Mutating a nanobody against a Fulvivirga nuclease

The target is an SNase-like nuclease from Fulvivirga: MFSLLFTILLLFGDGSTSGTFSAKVIKVVDGNTIEVHNSDKEVVLLLLNGVDCPEPGQPAADHAKAFTEKMVLKKKVTIVLHGKDRWGNKLATVLLNGGTNLNHELVKSGLAWAHPSADKTVVSFQEEAKANKLGLWQTEDPTPPWVYKRQQTMMAPKGR

The starting nanobody, numbered sequentially along its chain: QVQLVESGGGSVQPGGSLRLSCVVSGYTLDDYFHGWFRQVPGKGLEWVSGITVSKGITYYADSVKGRFTISQDNAKNTVYLQMNSLKPEDTAMYYCAALDWDYSGSPDDDYWGKGTQVTVSS

A model of the two together, with the target as the first chain:
């Protein structure tokens, strides 16, 4: 259950790529994207690991952002890095004082989908939020954000 | 080399059924969100259905809920779309897609098949 924390801790240099560190949240970009100041006052952009909030323009996007702001904006939090996605974006779990997990709370509240890469725990929280018709789940199968992005481009495929 | 090959399209009467297949090669299925999109000439792409292969979680557009079922057979690297109770408005070119699910993934990183025609008319 804690094996990921041990493997991550051995990979960082200045705390920008992996590891566990304290940081102050200085900006909430959207429900699952934040900027923090690390101990060196550097701005670090973080994506919340395993969860995906509505895209700008989707229903509930503003609610998810406001939830994350209320939970963490201008507060010191513990950042657990999970490495990077294939595009180099840093993925993190954000822990509040007392151990509350922001990533989990978004899904439990029906304000984020379990990302396709999510573990069973995050998936179970999504299923619970669905069963209780929380937030997003007041609609039976709302369009996931990764599908929504493609619909907005209106791109026709060119044979690949 | 990555390839997605659709099959199973054709002509049916309203109320009929078709099963589309998408055979995938050149990557691991669980690295992508697999889905079906459709296009009527002169209109944009419409999302139909998708599946997270590694978790088995299925997704449907409102227009097809209760009529279409997406499924997978990992041994054959194949994703299926069972289409029941077909309506004339389901007439379209159907494309199988593998969407890059990384947070900053671009449509340029997606893989698409060449499509299979479904026609529903009396």
């Amino acid at each position: 259950m804690f094996s990921l924390l041990f493997t991550i801790l051995l990979l960082f240099g200045d705390g920008s790529t992996s590891g566990t560190f304290s940081a102050k949240v200085i900006k909430v970009v959207d429900g699952n994207t934040i900027e923090v100041h690390n101990s060196d006052k550097e701005v670090v952009l973080l994506l919340l690991n395993g969860v995906d909030c509505p895209e700008p323009g989707q229903p509930a996007a503003d609610h998810a952002k406001a939830f994350t702001e209320k939970m963490v904006l201008k507060k010191k939090v513990t950042i657990v890095l999970h490495g990077k996605d294939r595009w180099g974006n840093k993925l993190a779990t954000v822990l509040l004082n007392g151990g509350t997990n922001l990533n989990h709370e978004l899904v439990k509240s029906g304000l984020a989908w379990a990302h396709p890469s999510a573990d069973k725990t995050v998936v179970s929280f999504q299923e619970e939020a669905k069963a209780n018709k929380l937030g997003l789940w007041q609609t039976e199968d709302p369009t996931p954000p990764w599908v929504y992005k493609r619909q907005q481009t209106m791109m026709a495929p060119k044979g690949r | 080399q990555v390839q997605l090959v659709e099959s199973g399209g054709g002509s049916v009467q309203p109320g009929g059924s078709l099963r589309l297949s998408c055979v995938v090669s050149g990557y691991t299925l669980d690295d992508y969100f697999h889905g079906w999109f459709r296009q009527v000439p002169g209109k944009g792409l419409e999302w139909v259905s998708g599946i997270t292969v590694s978790k088995g979680i299925t997704y449907y557009a409102d227009s097809v809920k209760g009529r279409f079922t997406i499924s997978q057979d990992n041994a054959k690297n194949t994703v299926y779309l069972q289409m029941n109770s077909l309506k004339p408005e389901d007439t379209a070119m159907y494309y199988c897609a593998a969407l890059d699910w990384d947070y900053s993934g671009s449509p340029d990183d997606d893989y698409w098949g060449k499509g299979t025609q479904v026609t529903v008319s009396s």

All structures and outcomes here are computed, so experiments might show something different.

Problem: Is binding up, down or flat after the binder's CDR3 mutation p.Ser104Ile?

Solution: Down, by prediction, so the starting design remains the parent. Ser104 rests against target Trp87 and hydrogen-bonds to target Asn89. The mutant cannot be placed reliably, but isoleucine may be too bulky or nonpolar here.

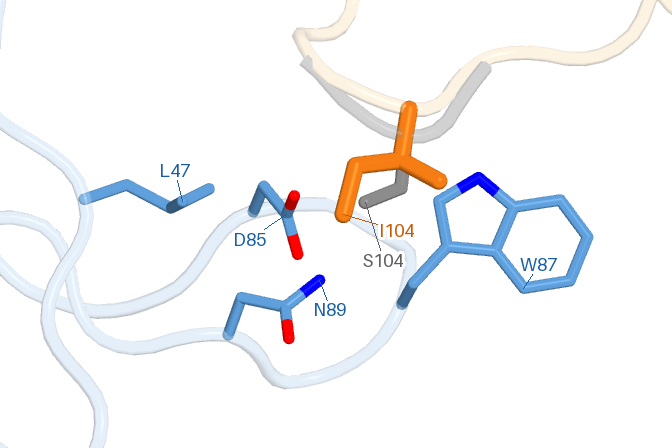
The p.Ser104Ile site, with the old side chain gray, the new one orange, and target residues including Trp87 and Asn89 blue. Throughout, dashed lines are the polar contacts of just the one model drawn; the text follows the consensus of the predictions, so the two can differ.

Problem: Do p.Leu99Ile and p.Pro107Thr in CDR3 disrupt association with the target?

Solution: Yes, predicted association is disrupted. Leu99 touches target Arg150, and Pro107 touches target Met155. The new contacts are uncertain; earlier side-chain branching or the loss of proline's rigidity could reshape the loop.

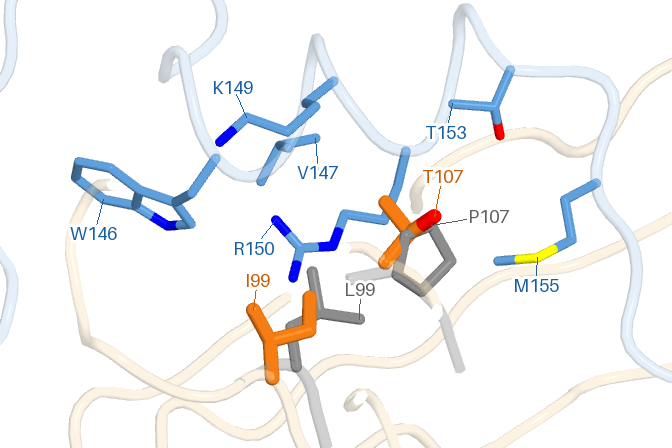
Mutations p.Leu99Ile and p.Pro107Thr, with target Val147, Arg150 and Met155.

Problem: How does p.Tyr103Arg in CDR3 change affinity?

Solution: It probably lowers it, as modelled. Tyr103 nestles among target Leu47, Leu91 and His115 and hydrogen-bonds to the target backbone at Leu48, Gly50 and Val51. Arginine's placement is unclear, but a flexible, charged chain plausibly suits this partly hydrophobic pocket poorly.

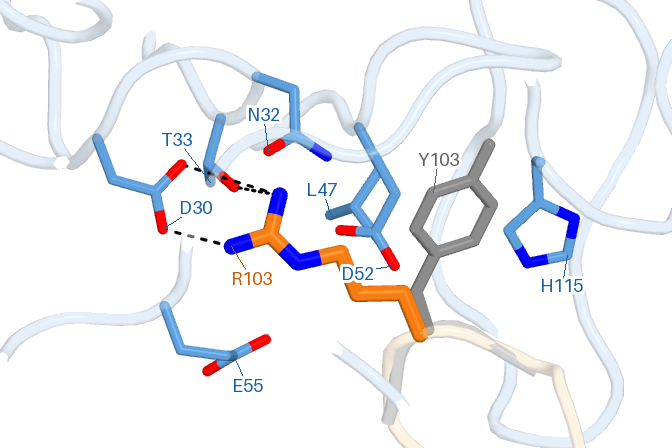
Mutation p.Tyr103Arg, with target Leu47, Asp52 and His115.

Problem: Would p.Phe33Met in CDR1 with p.Tyr59Asn in CDR2 be a gain or a loss for binding?

Solution: A large predicted loss. Phe33 lies against target Trp146 and Val147, and Tyr59 against target Pro144. No dependable structure emerges, but removing both rings probably costs nonpolar contact across this patch.

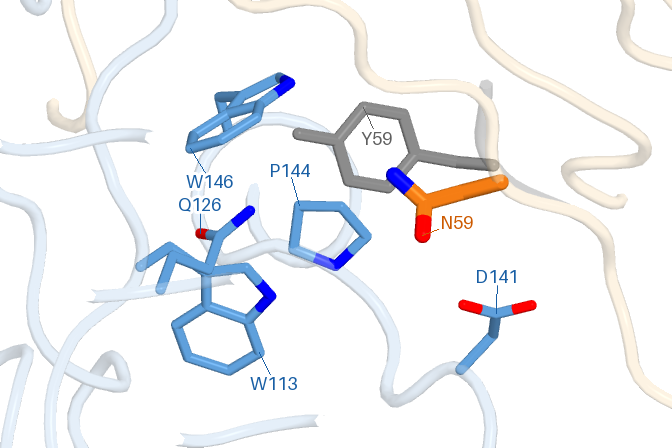
Mutation p.Tyr59Asn laid onto the parent's pose, with target Pro144 and Trp146.

Problem: Compared with the parent, does the mutant with p.Leu99Thr and p.Asp100Thr in CDR3 bind better?

Solution: No, predicted binding declines sharply. Leu99 touches target Arg150, while Asp100 forms a salt bridge with target Arg86 and a backbone hydrogen bond to Arg150. Threonine offers neither leucine's bulk nor aspartate's charge, though the resulting contacts are unresolved.

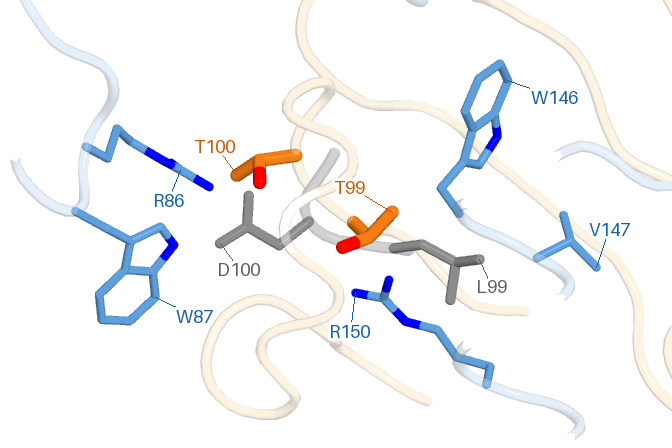
Mutations p.Leu99Thr and p.Asp100Thr laid onto the parent's pose, with target Arg86 and Arg150.

Problem: Is binding up, down or flat after p.Trp101Gly and p.Pro107Asp in CDR3?

Solution: Down, by prediction. Trp101 covers target His115 and Pro116, and Pro107 meets target Met155. Glycine removes the ring, and aspartate brings charge to a nonpolar contact. Either could hurt, and the mutant's pose is uncertain.

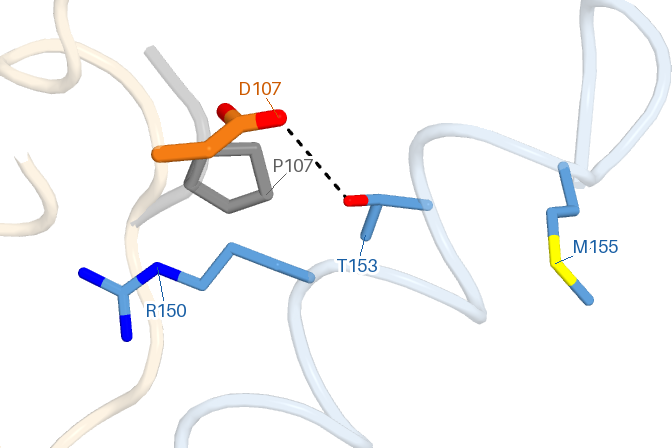
Mutation p.Pro107Asp, with target Arg150, Thr153 and Met155.

Problem: Do p.Tyr103Glu and p.Gly105Ile in CDR3 disrupt association?

Solution: Yes, modelled association is disrupted. Tyr103 fills the pocket by target Leu47, while Gly105 only grazes target Trp87 and Arg150. Without a trustworthy pose, a buried charge and a crowded loop are only possible explanations.

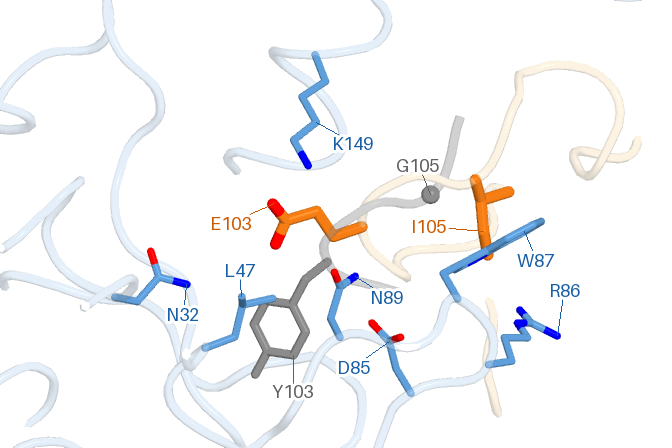
Mutations p.Tyr103Glu and p.Gly105Ile, with target Leu47, Trp87 and Lys149.

Problem: How does p.Asp100Tyr change affinity?

Solution: It leaves predicted affinity about unchanged, and the parent stays. Binder positions 100 and 102 both lose their salt bridges to target Arg86. The tyrosine leans on that arginine instead, perhaps compensating, and keeps the backbone hydrogen bond to target Arg150.

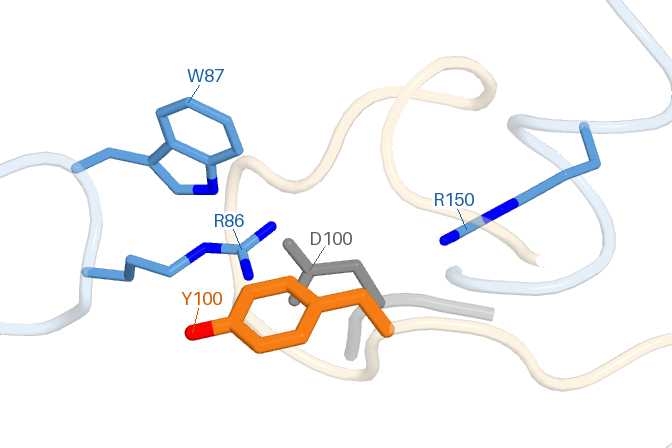
Mutation p.Asp100Tyr, with target Arg86, Trp87 and Arg150.

Problem: Would p.Trp101Tyr with p.Gly105Ser be a gain or a loss for binding?

Solution: A large predicted gain, and this mutant becomes the parent. Tyr101 preserves tryptophan's contacts with target His115 and Pro116, while Ser105 adds a hydrogen bond to target Arg150. That bond may help, but neither mutation is tested alone. The gain comes despite binder Asp102 losing its salt bridge to target Arg86, and binder Ser104 its bond to target Asn89.

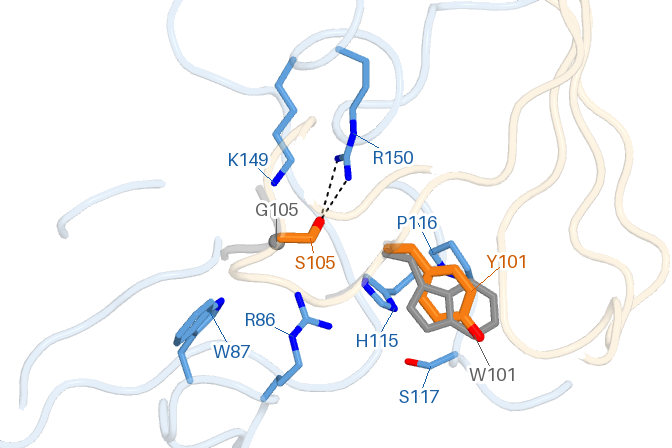
Mutations p.Trp101Tyr and p.Gly105Ser, with target His115, Pro116 and Arg150.

Problem: Compared with this parent, does the mutant with p.Leu99Trp and p.Tyr101Phe bind better?

Solution: No, computed binding falls steeply. Leu99 sits against target Val147 and Arg150, and Tyr101 against target His115 and Pro116. Tryptophan may crowd the target's helix, or the missing hydroxyl may matter; the structure is too uncertain to tell.

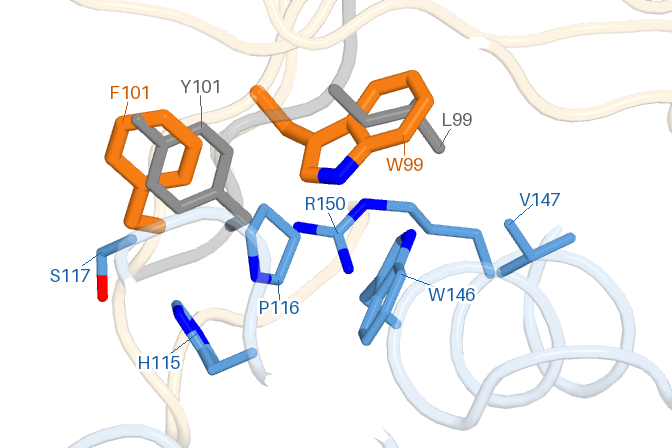
Mutations p.Leu99Trp and p.Tyr101Phe, with target His115, Pro116, Val147 and Arg150.

Problem: Is binding up, down or flat after p.Leu99Phe and p.Ser104Tyr?

Solution: Far down, by prediction. Ser104 hydrogen-bonds to target Asp85 and Trp87 in the parent, and Leu99 adjoins target Val147 and Arg150. Rings may overfill either space, although no reliable pose shows this.

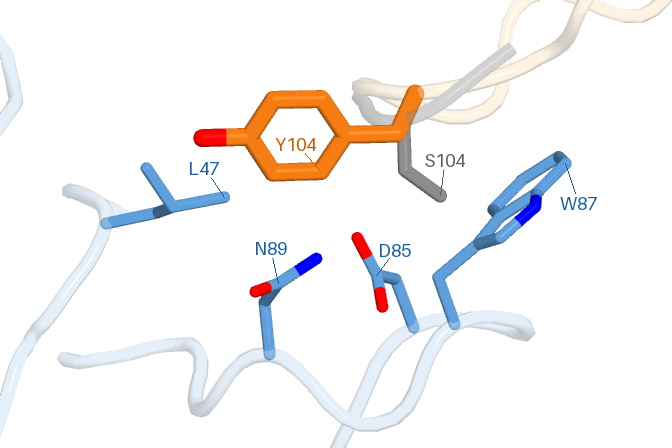
Mutation p.Ser104Tyr, with target Asp85, Trp87 and Asn89.

Problem: Does p.Lys55Ser in CDR2 disrupt association?

Solution: No, predicted association is promoted, and this mutant becomes the parent. Lysine's hydrogen bond to the backbone of target Ala118 gives way to serine's contact with target Val123, where a short side chain may fit more easily. Elsewhere, binder Asp108 gains a salt bridge to target Lys158, and binder Ser104 loses its bond to target Asp85.

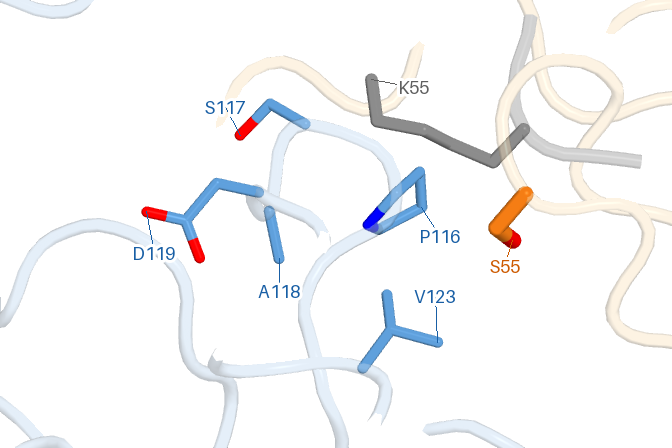
Mutation p.Lys55Ser, with target Ala118 and Val123.

Problem: How do p.Phe33Ile and p.Tyr103Phe change affinity?

Solution: They are expected to lower it greatly. Ile33 still meets target Trp146 but trades target Val147 for Pro116. Phe103 stays in the pocket but, lacking a hydroxyl, loses the hydrogen bonds to the target backbone at Leu48, Gly50 and Val51. Either mutation could contribute.

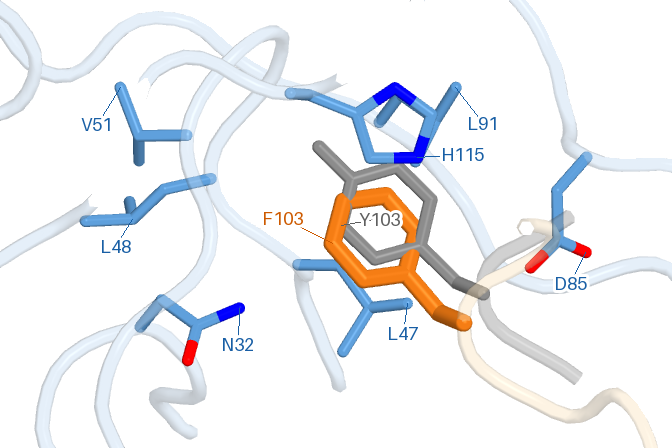
Mutation p.Tyr103Phe, with target Leu47, Leu48, Val51 and Leu91.

Problem: Would p.Asp100Gln be a gain or a loss for binding?

Solution: A predicted loss. Glutamine touches target Arg86 without a salt bridge, and binder Tyr103 loses its bond to target Gly50. Charge alone seems insufficient as an explanation, since neutral tyrosine is tolerated here in an earlier parent; glutamine may compensate less well.

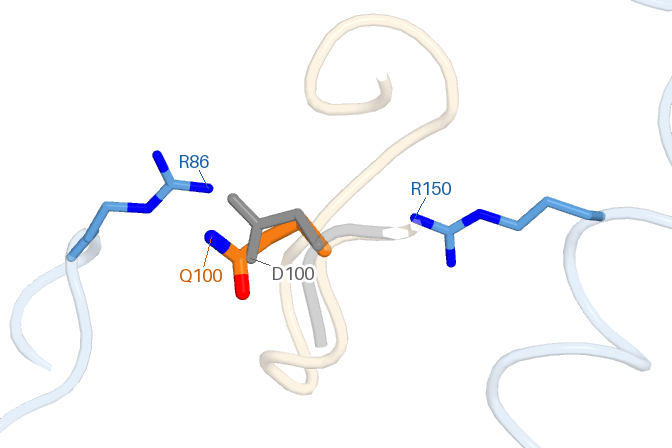
Mutation p.Asp100Gln, with target Arg86 and Arg150.

Problem: Compared with the parent, does the mutant with p.Leu99Phe and p.Asp100Asn bind better?

Solution: No, predicted binding declines greatly. Phe99 presses on target Arg150, which this parent's leucine only brushes, while Asn100 loses the salt bridge to target Arg86. Binder Tyr103 also loses its bonds to target Leu48 and Val51, suggesting that the disturbance spreads along CDR3.

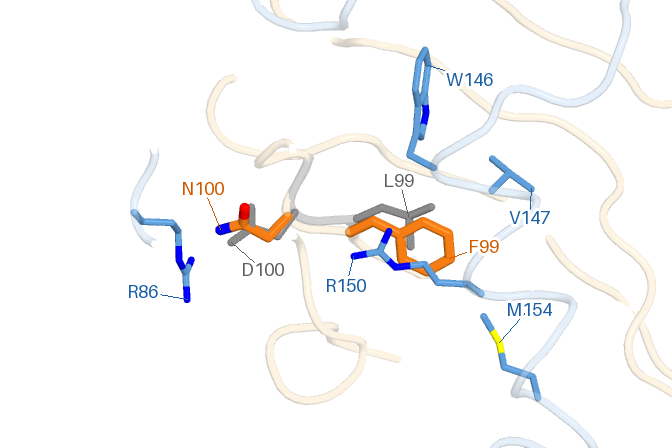
Mutations p.Leu99Phe and p.Asp100Asn, with target Arg86, Val147 and Arg150.

Problem: Is binding up, down or flat after p.Asp100Tyr and p.Tyr101Arg?

Solution: Down, as modelled. Tyr100 again replaces the salt bridge to target Arg86 with packing. Arg101 loses contact with target His115, and binder Ser105 loses its bond to target Arg150. Arginine is the likelier cause, although p.Asp100Tyr is tested alone only in an earlier parent.

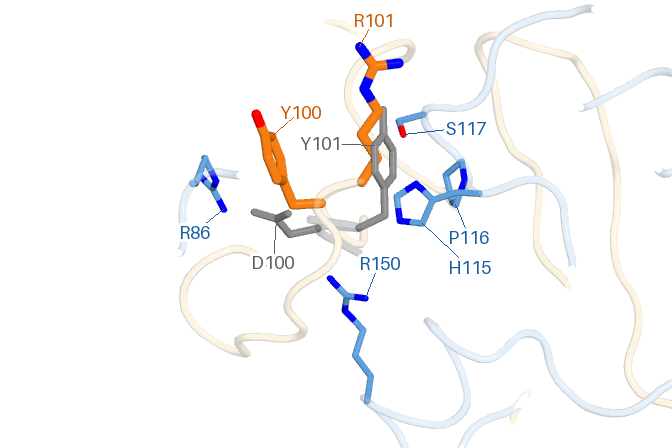
Mutations p.Asp100Tyr and p.Tyr101Arg, with target Arg86, His115 and Pro116.

Problem: Do p.Tyr103Trp and p.Asp109Glu in CDR3 disrupt association?

Solution: Yes, predicted association is disrupted. Trp103 occupies the pocket and bonds to the backbone of target Val51, but no longer to Leu48 or Gly50. Glu109 touches target Trp87 in place of aspartate's salt bridge to target Arg86. Both changes plausibly spoil the geometry of polar contacts.

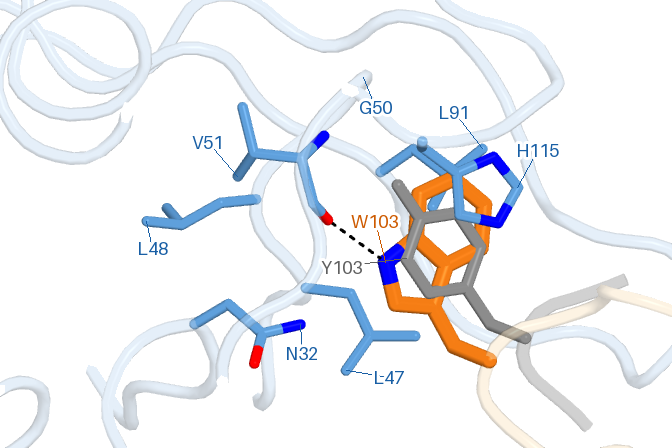
Mutation p.Tyr103Trp, with target Leu48, Gly50, Val51 and His115.

Problem: How do p.Ser105Gly and p.Asp110Leu in CDR3 change affinity?

Solution: They are predicted to lower it greatly. Ser105 hydrogen-bonds to target Arg150, and Asp110 forms a salt bridge with it. The mutant's placement is unsure, but neither replacement has a side chain able to make those bonds.

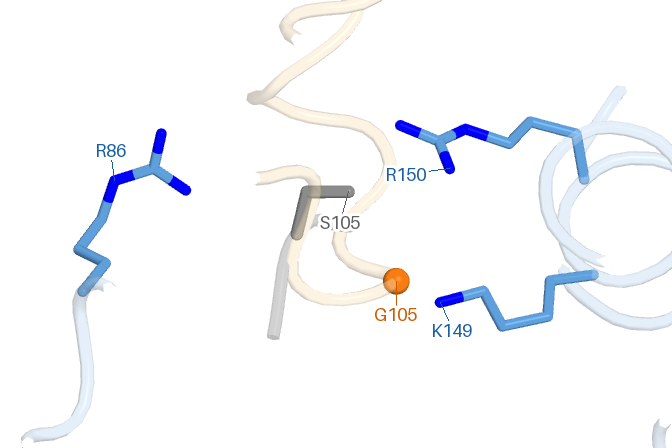
Mutation p.Ser105Gly laid onto the parent's pose, with target Arg86, Lys149 and Arg150.

The best design carries p.Lys55Ser, p.Trp101Tyr and p.Gly105Ser, has a confidently modelled interface, and is predicted to bind far better than the start: QVQLVESGGGSVQPGGSLRLSCVVSGYTLDDYFHGWFRQVPGKGLEWVSGITVSSGITYYADSVKGRFTISQDNAKNTVYLQMNSLKPEDTAMYYCAALDYDYSSSPDDDYWGKGTQVTVSS

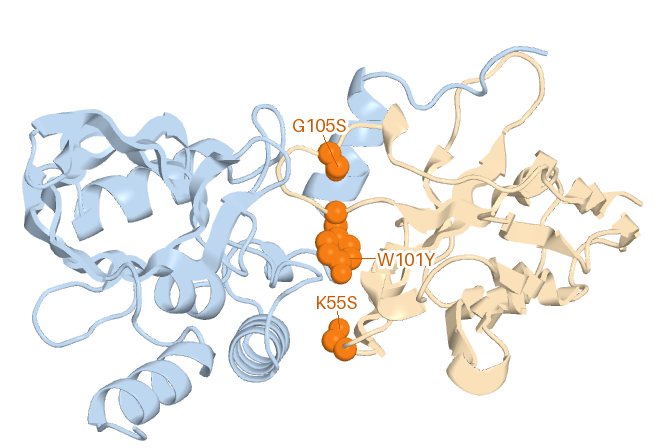
The whole complex, target pale blue and binder pale orange, with binder Ser55, Tyr101 and Ser105 as orange spheres.

The predictions favor an interface carried mainly by CDR3. Binder Tyr103 offers both a ring for the pocket at target Leu47, Leu91 and His115 and a hydroxyl for the nearby backbone, while binder Tyr101 covers target His115 and Pro116. Binder aspartates 100, 108, 109 and 110 pair with the target's basic Arg86, Arg150 and Lys158. Small, polar serines suit binder positions 55, 104 and 105, and the binder's aromatic Phe33, Trp47 and Tyr59 cover the target's patch from Pro144 to Gln151.

The predictions disfavor replacing binder Tyr103, enlarging Ser104 or putting glutamine at 100. They also argue for keeping Leu99, Pro107, Asp110 and the rings at 33, 59 and 101, though that evidence comes only from paired mutations.